# Minibinder design against a cupin domain-containing protein

The target is a cupin domain-containing protein from Bacteroidota.

Target sequence: MNSPIYRFFGSMQRILMSEKETASQYDLIEGTFPPGAQSPLHVHANYSETIIVLEGQVTIYMPGQQHSLKAGESHFITRDVVHCVVNQSETSPFKAIVVASPSGFARLIRSVGICENGTNEPQQSFDMQLAAQVMAEIGDTILGPPGARPE

Starting binder sequence: MPKLSKKEKREETKEIAKEIAKLAKEFASGKISQDFAEFHLLRYYQRVNKNKLGGWEEVLELAVKLLDAKSEKEKEKIAKELEKAIEKVKQ

Predicted complex (target, then binder):
């Protein structure tokens, strides 16, 4: 597996398949969240998300609900549902496959993520103007920082 | 989405300018993390783009430079330049 790894909002993301490979039908993404990591509170207006847990555990918060998943379990997040993803473990990483359908999320990761390339270059910020443009195009909205919960 | 009036754009500009000035100060003093600052800066880009606010390029570029600064001396220099740029968009 020679796919680049992106640092993306405190997680590491590897794009396995996206627009070109799937004719834009879905993105297949491998994500790793270190202990205690939390996504921002956010919503995807134009695509759904399936989270399939490979290692560790995760809690998905949605309005009026929470779902704790462990390895081998999965959960479907319908588009336009506000949510966040939390690794509650203080000691163990969480690893999952994310299927985002239709394609869009991979574009955001490439726009926001910092590609790890093995150089000793100083850390740099992502292209925030491009990220904001891509988020508008794919229907993504960030509603709150890591730690925020739905409603 | 309805377009903002000239008066509404001015109010949004003042609100964002106030928030960025606070963010820059807190980041330069070490009170907030890089990730927290990047999250909020992305939201400011979203608000500027959504509302088609003009003249924000210098402010947003300086804010990014502030986040990438490696020394306290460099942070102080960029923060002063950023303050000046913020005053310009408020006019």

All structures here are generated by a model, and every effect on binding is predicted from them rather than measured.

## 1. Glu38Tyr

Swapping Glu38, in the binder's second helix, for tyrosine is disfavored by the calculation. Glutamate packs against target Phe126 and Met128, whereas tyrosine keeps only Met128. Binder Asp68 also loses its hydrogen bond to the backbone of target Ser125. The bulky ring may fit poorly, or the missing negative charge may matter.

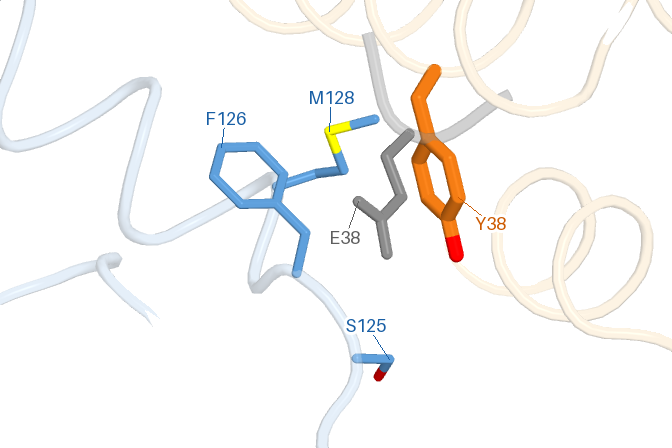
Glu38Tyr beside target Ser125, Phe126 and Met128, with the old side chain in gray, the new one in orange and target residues in blue. Each close-up shows one of several predicted models, with close polar atoms joined by dashes; the description keeps to bonds found in a majority of the models.

## 2. Leu42Met

With methionine replacing Leu42 in the second helix, the modelled interaction gets weaker. Leucine sits against a hydrophobic patch of target Phe126, Ala131, Ala132, Met135 and Ile142. Methionine is also nonpolar but loses Ile142, which suggests that leucine's branched shape suits the patch better.

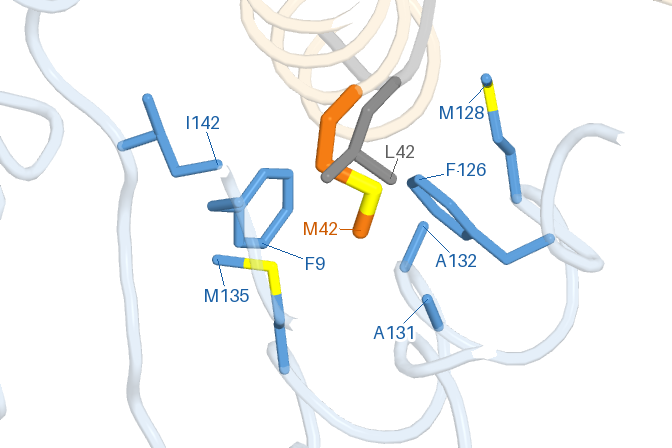
Leu42Met with target Phe9, Phe126, Met128, Ala131, Ala132, Met135 and Ile142.

## 3. Val64Leu

Val64Leu, in the binder's third helix, leaves the modelled interaction essentially unchanged. Valine only grazes target Ser125 and Met128, while the longer leucine packs against them, and binder Arg43 gains contact with target Leu143. The extra packing brings no evident benefit, so Val64 stays.

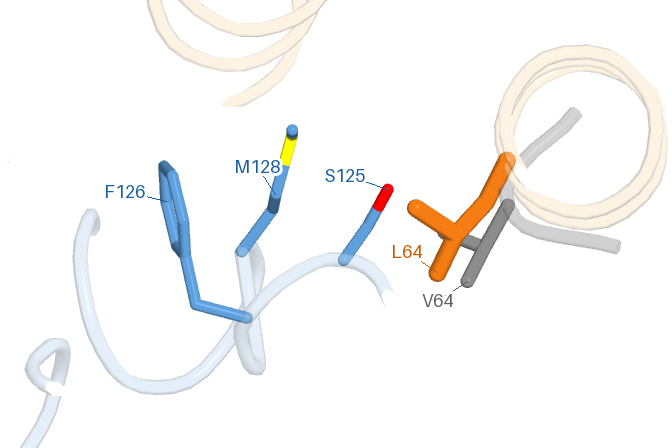
Val64Leu near target Ser125, Phe126 and Met128.

## 4. Glu38Leu

The calculation strongly disfavors Glu38Leu. Glutamate rests on target Phe126 and Met128, but the leucine variant cannot be placed reliably on the target, so there are no new contacts to compare. Nonpolar neighbors apparently do not guarantee that a nonpolar side chain will suit.

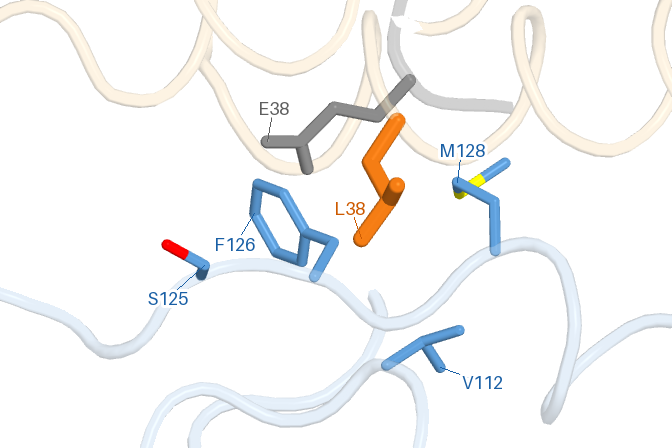
Glu38Leu near target Val112, Ser125, Phe126 and Met128.

## 5. Phe36Ser

Phe36Ser, in the second helix, makes the modelled interaction stronger. Neither side chain touches the target consistently, so contacts do not explain the gain. This variant becomes the working design.

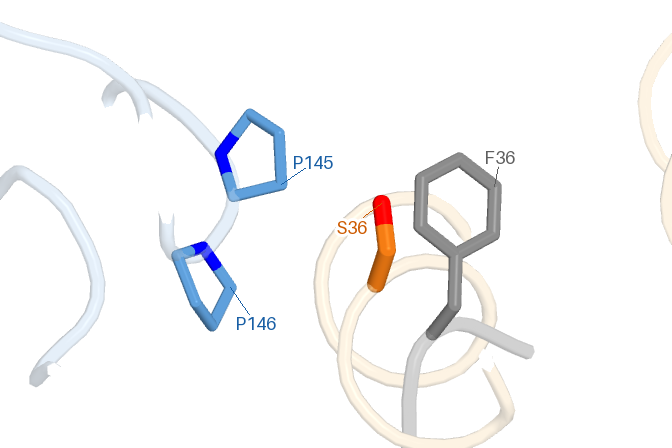
Phe36Ser with target Pro145 and Pro146.

## 6. Glu38Leu with Ser36 in place

Repeated on the new working design, Glu38Leu makes the modelled interaction much weaker. Once again, glutamate's packing on target Phe126 and Met128 gives way to an uncertain binding arrangement. Serine at binder position 36 does not make leucine any more acceptable.

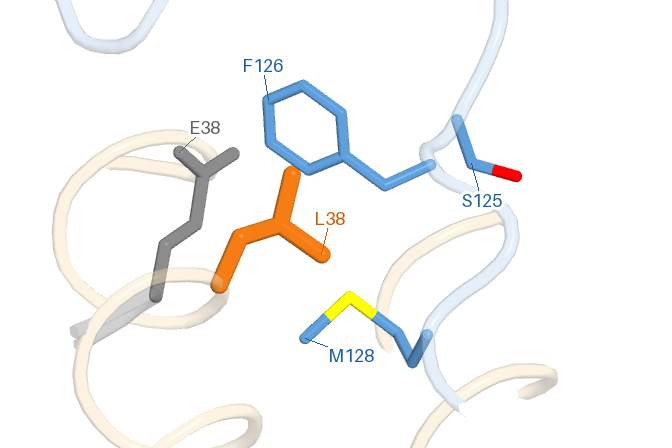
Glu38Leu alongside target Ser125, Phe126 and Met128.

## 7. Glu38Ala

Trimming binder Glu38 to alanine is disfavored by the calculation. The methyl group hardly reaches target Phe126 and Met128. Binder Arg43 now packs on target Ile142, and binder Gln46 on target Met135, without making up the loss. With small, aliphatic and aromatic replacements all faring worse, the acidic group itself seems useful.

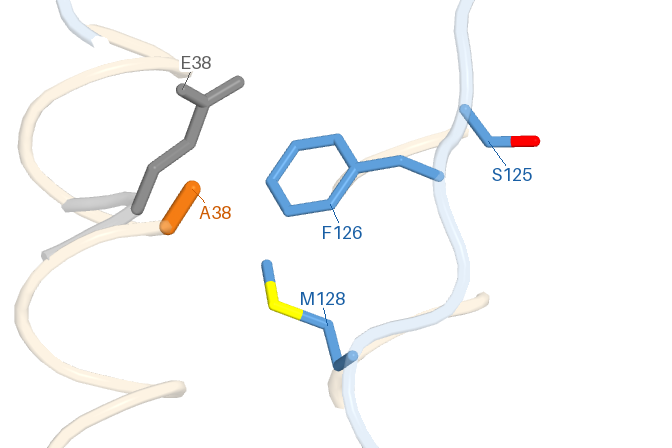
Glu38Ala next to target Ser125, Phe126 and Met128.

## 8. Gln34Ser

The modelled interaction weakens with Gln34Ser, in the second helix. Glutamine brushes target Ser125, while serine brushes target Gln123 instead. Such marginal contacts offer no clear explanation, and Gln34 is kept.

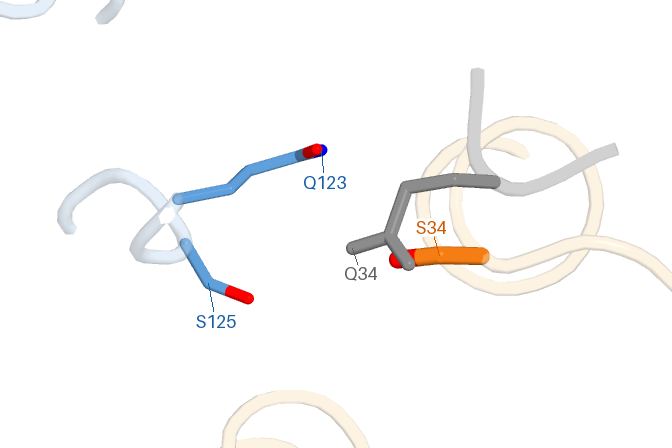
Gln34Ser near target Gln123 and Ser125.

## 9. Arg43Met

The calculation favors Arg43Met, also in the second helix. Arginine makes only glancing contact with target Ile142, while methionine packs on the strand residues Ile142 and Gly144. Binder Glu38 additionally reaches target Phe9. This largely nonpolar stretch may prefer an uncharged neighbor, although the gain could come from removing arginine as much as from adding methionine. Met43 joins Ser36 in the working design.

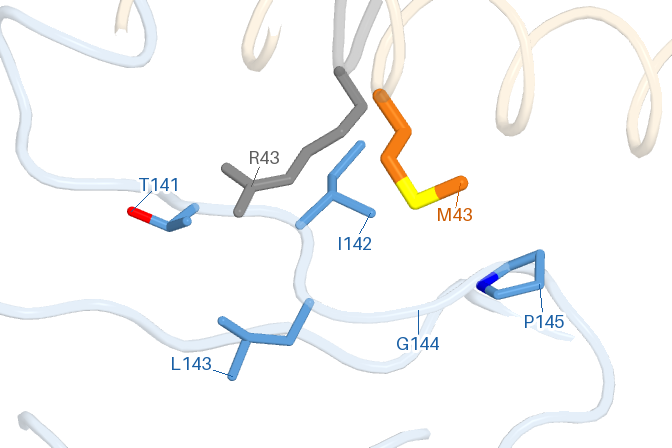
Arg43Met beside target Thr141, Ile142, Leu143, Gly144 and Pro145.

## 10. Leu42Tyr

Tyrosine in place of binder Leu42 is heavily disfavored by the calculation. In the working design, leucine nestles among target Phe9, Ala131, Ala132, Met135 and Ile142. The tyrosine variant yields no dependable model of the complex. A large ring with a polar hydroxyl is probably a poor match for this site, where even methionine falls short.

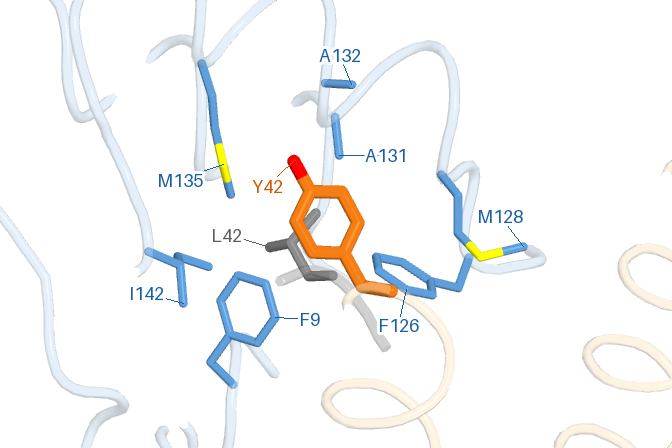
Leu42Tyr with target Phe9, Phe126, Met128, Ala131, Ala132, Met135 and Ile142.

## 11. Ser36Phe

Restoring phenylalanine at binder position 36 weakens the modelled interaction. Serine just skims target Pro146, whereas phenylalanine packs on target Pro145. The added contact does not account for the decline, but the result agrees with variant 5: serine is preferred with either arginine or methionine at binder position 43.

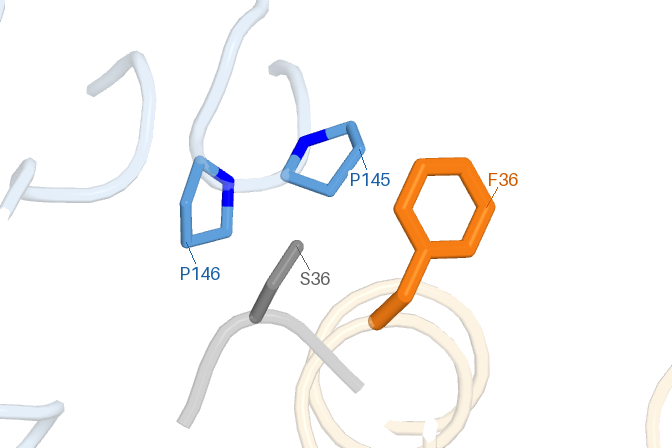
Ser36Phe next to target Pro145 and Pro146.

## 12. Asp68Glu

Lengthening Asp68, in the third helix, to glutamate is favored by the calculation. Aspartate packs on target Ser125 and hydrogen-bonds to its backbone and side chain. In this variant, glutamate retains only the packing, so the contacts leave the gain unexplained. The longer side chain may let the helix sit more comfortably against the target loop. Glu68 is carried forward.

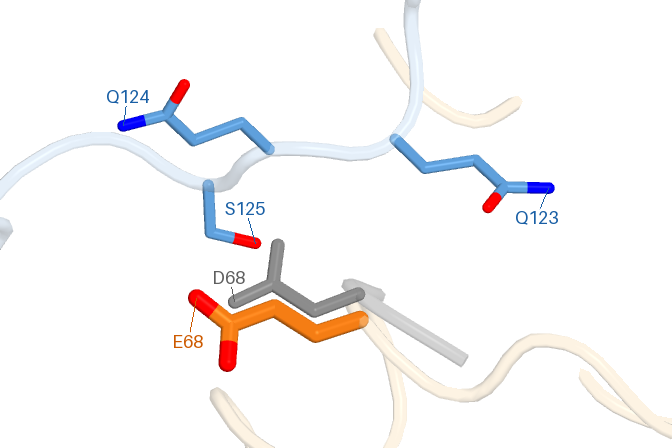
Asp68Glu near target Gln123, Gln124 and Ser125.

## 13. Glu38Asp

When binder Glu38 is shortened to aspartate, the modelled interaction gets stronger. Both residues pack on target Phe9, Phe126 and Met128. Unlike the earlier swaps here, this one keeps the negative charge, and it may hold that charge in a better position. No salt bridge appears, however, so this remains an inference. Asp38 enters the working design.

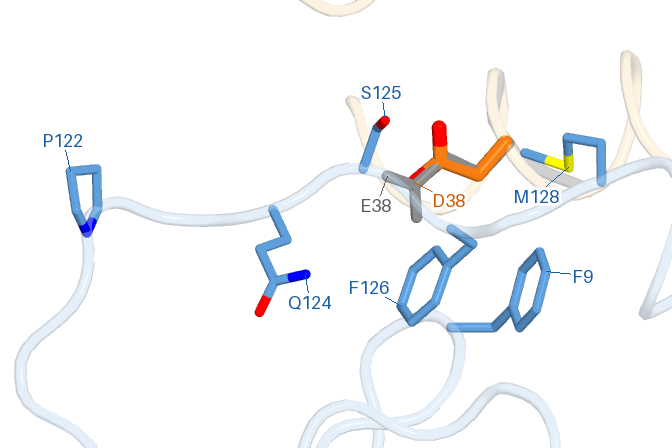
Glu38Asp with target Phe9, Pro122, Gln124, Ser125, Phe126 and Met128.

## 14. Met43Ser

The calculation is roughly indifferent to Met43Ser. Methionine lies along target Ile142, Gly144 and Pro145, while serine touches only Ile142, and binder Asp35 loses contact with target Gly10. Since this costs so little, the gain in variant 9 may owe more to losing arginine's charge or bulk than to methionine's packing. The working design keeps Met43.

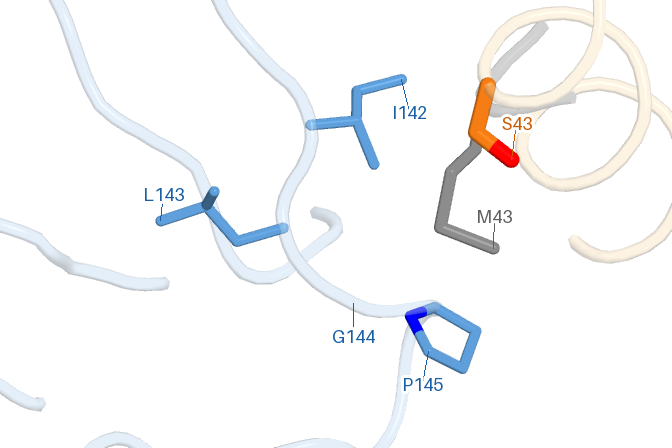
Met43Ser beside target Ile142, Leu143, Gly144 and Pro145.

## 15. Asp38Lys

Reversing the charge with Asp38Lys leaves the modelled interaction far weaker. Lysine keeps target Phe9 and Phe126 but loses Met128, and binder Gln46 loses target Met135. Other contacts form: binder Tyr45 packs on target Ala132, binder Val64 packs on target Met128, and binder Glu68 hydrogen-bonds to the backbone of target Phe126. They do not compensate, which fits a preference for a short, acidic side chain at position 38.

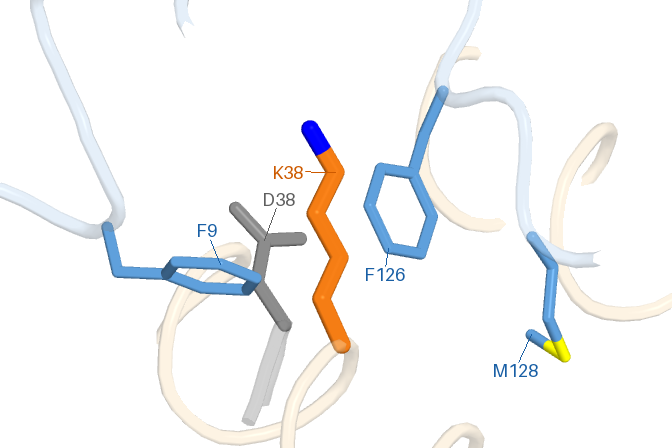
Asp38Lys against target Phe9, Phe126 and Met128.

## The final design

The best design is variant 13, which combines Phe36Ser, Glu38Asp, Arg43Met and Asp68Glu. Its predicted binding is far stronger than that of the starting design, and its interface is modelled with confidence.

Final binder sequence: MPKLSKKEKREETKEIAKEIAKLAKEFASGKISQDSADFHLLMYYQRVNKNKLGGWEEVLELAVKLLEAKSEKEKEKIAKELEKAIEKVKQ

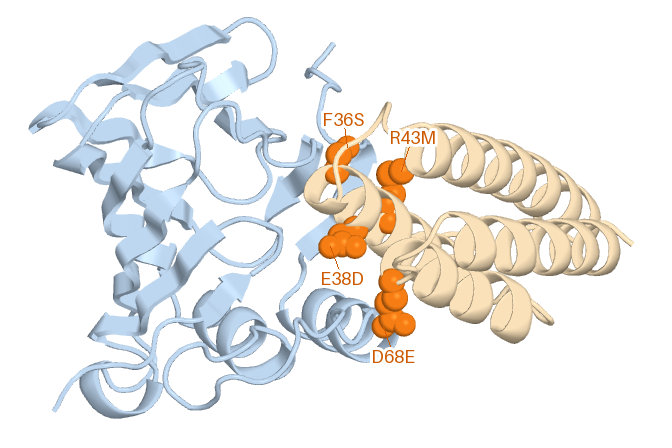
The whole final complex, with the target in pale blue, the binder in pale orange and side chains that differ from the start as orange spheres.

## What this target wants from a binder

The predictions favor a helix that lays nonpolar side chains across the target's hydrophobic surface. Binder Leu42 is central, contacting target Phe9, Met128, Ala131, Ala132, Met135 and Ile142. Around it, binder Leu41 and Tyr45 cover target Met128, and binder Phe39 meets target Phe9, Pro40 and Pro146.

Polar side chains complete the modelled interface. Binder Gln46 hydrogen-bonds to the backbone of target Asp140 and Ile142, and binder Asn49 to target Gln129. In the final model, binder Glu68 also hydrogen-bonds to target Ser125. Positions 39, 41, 45, 46 and 49 are never swapped, so their roles rest on contacts alone.

On the binder, the predictions favor leucine at 42 and an acid at 38, preferably aspartate. They also favor serine over phenylalanine at 36, glutamate over aspartate at 68, and glutamine over serine at 34. Position 43 does better with methionine than arginine and tolerates serine, while 64 accepts valine or leucine.

The swaps most strongly disfavored are leucine or lysine at 38 and tyrosine at 42, followed by alanine or tyrosine at 38 and methionine at 42. Extra contact alone is a poor guide, since added packing at 36 and 64 brings no predicted gain.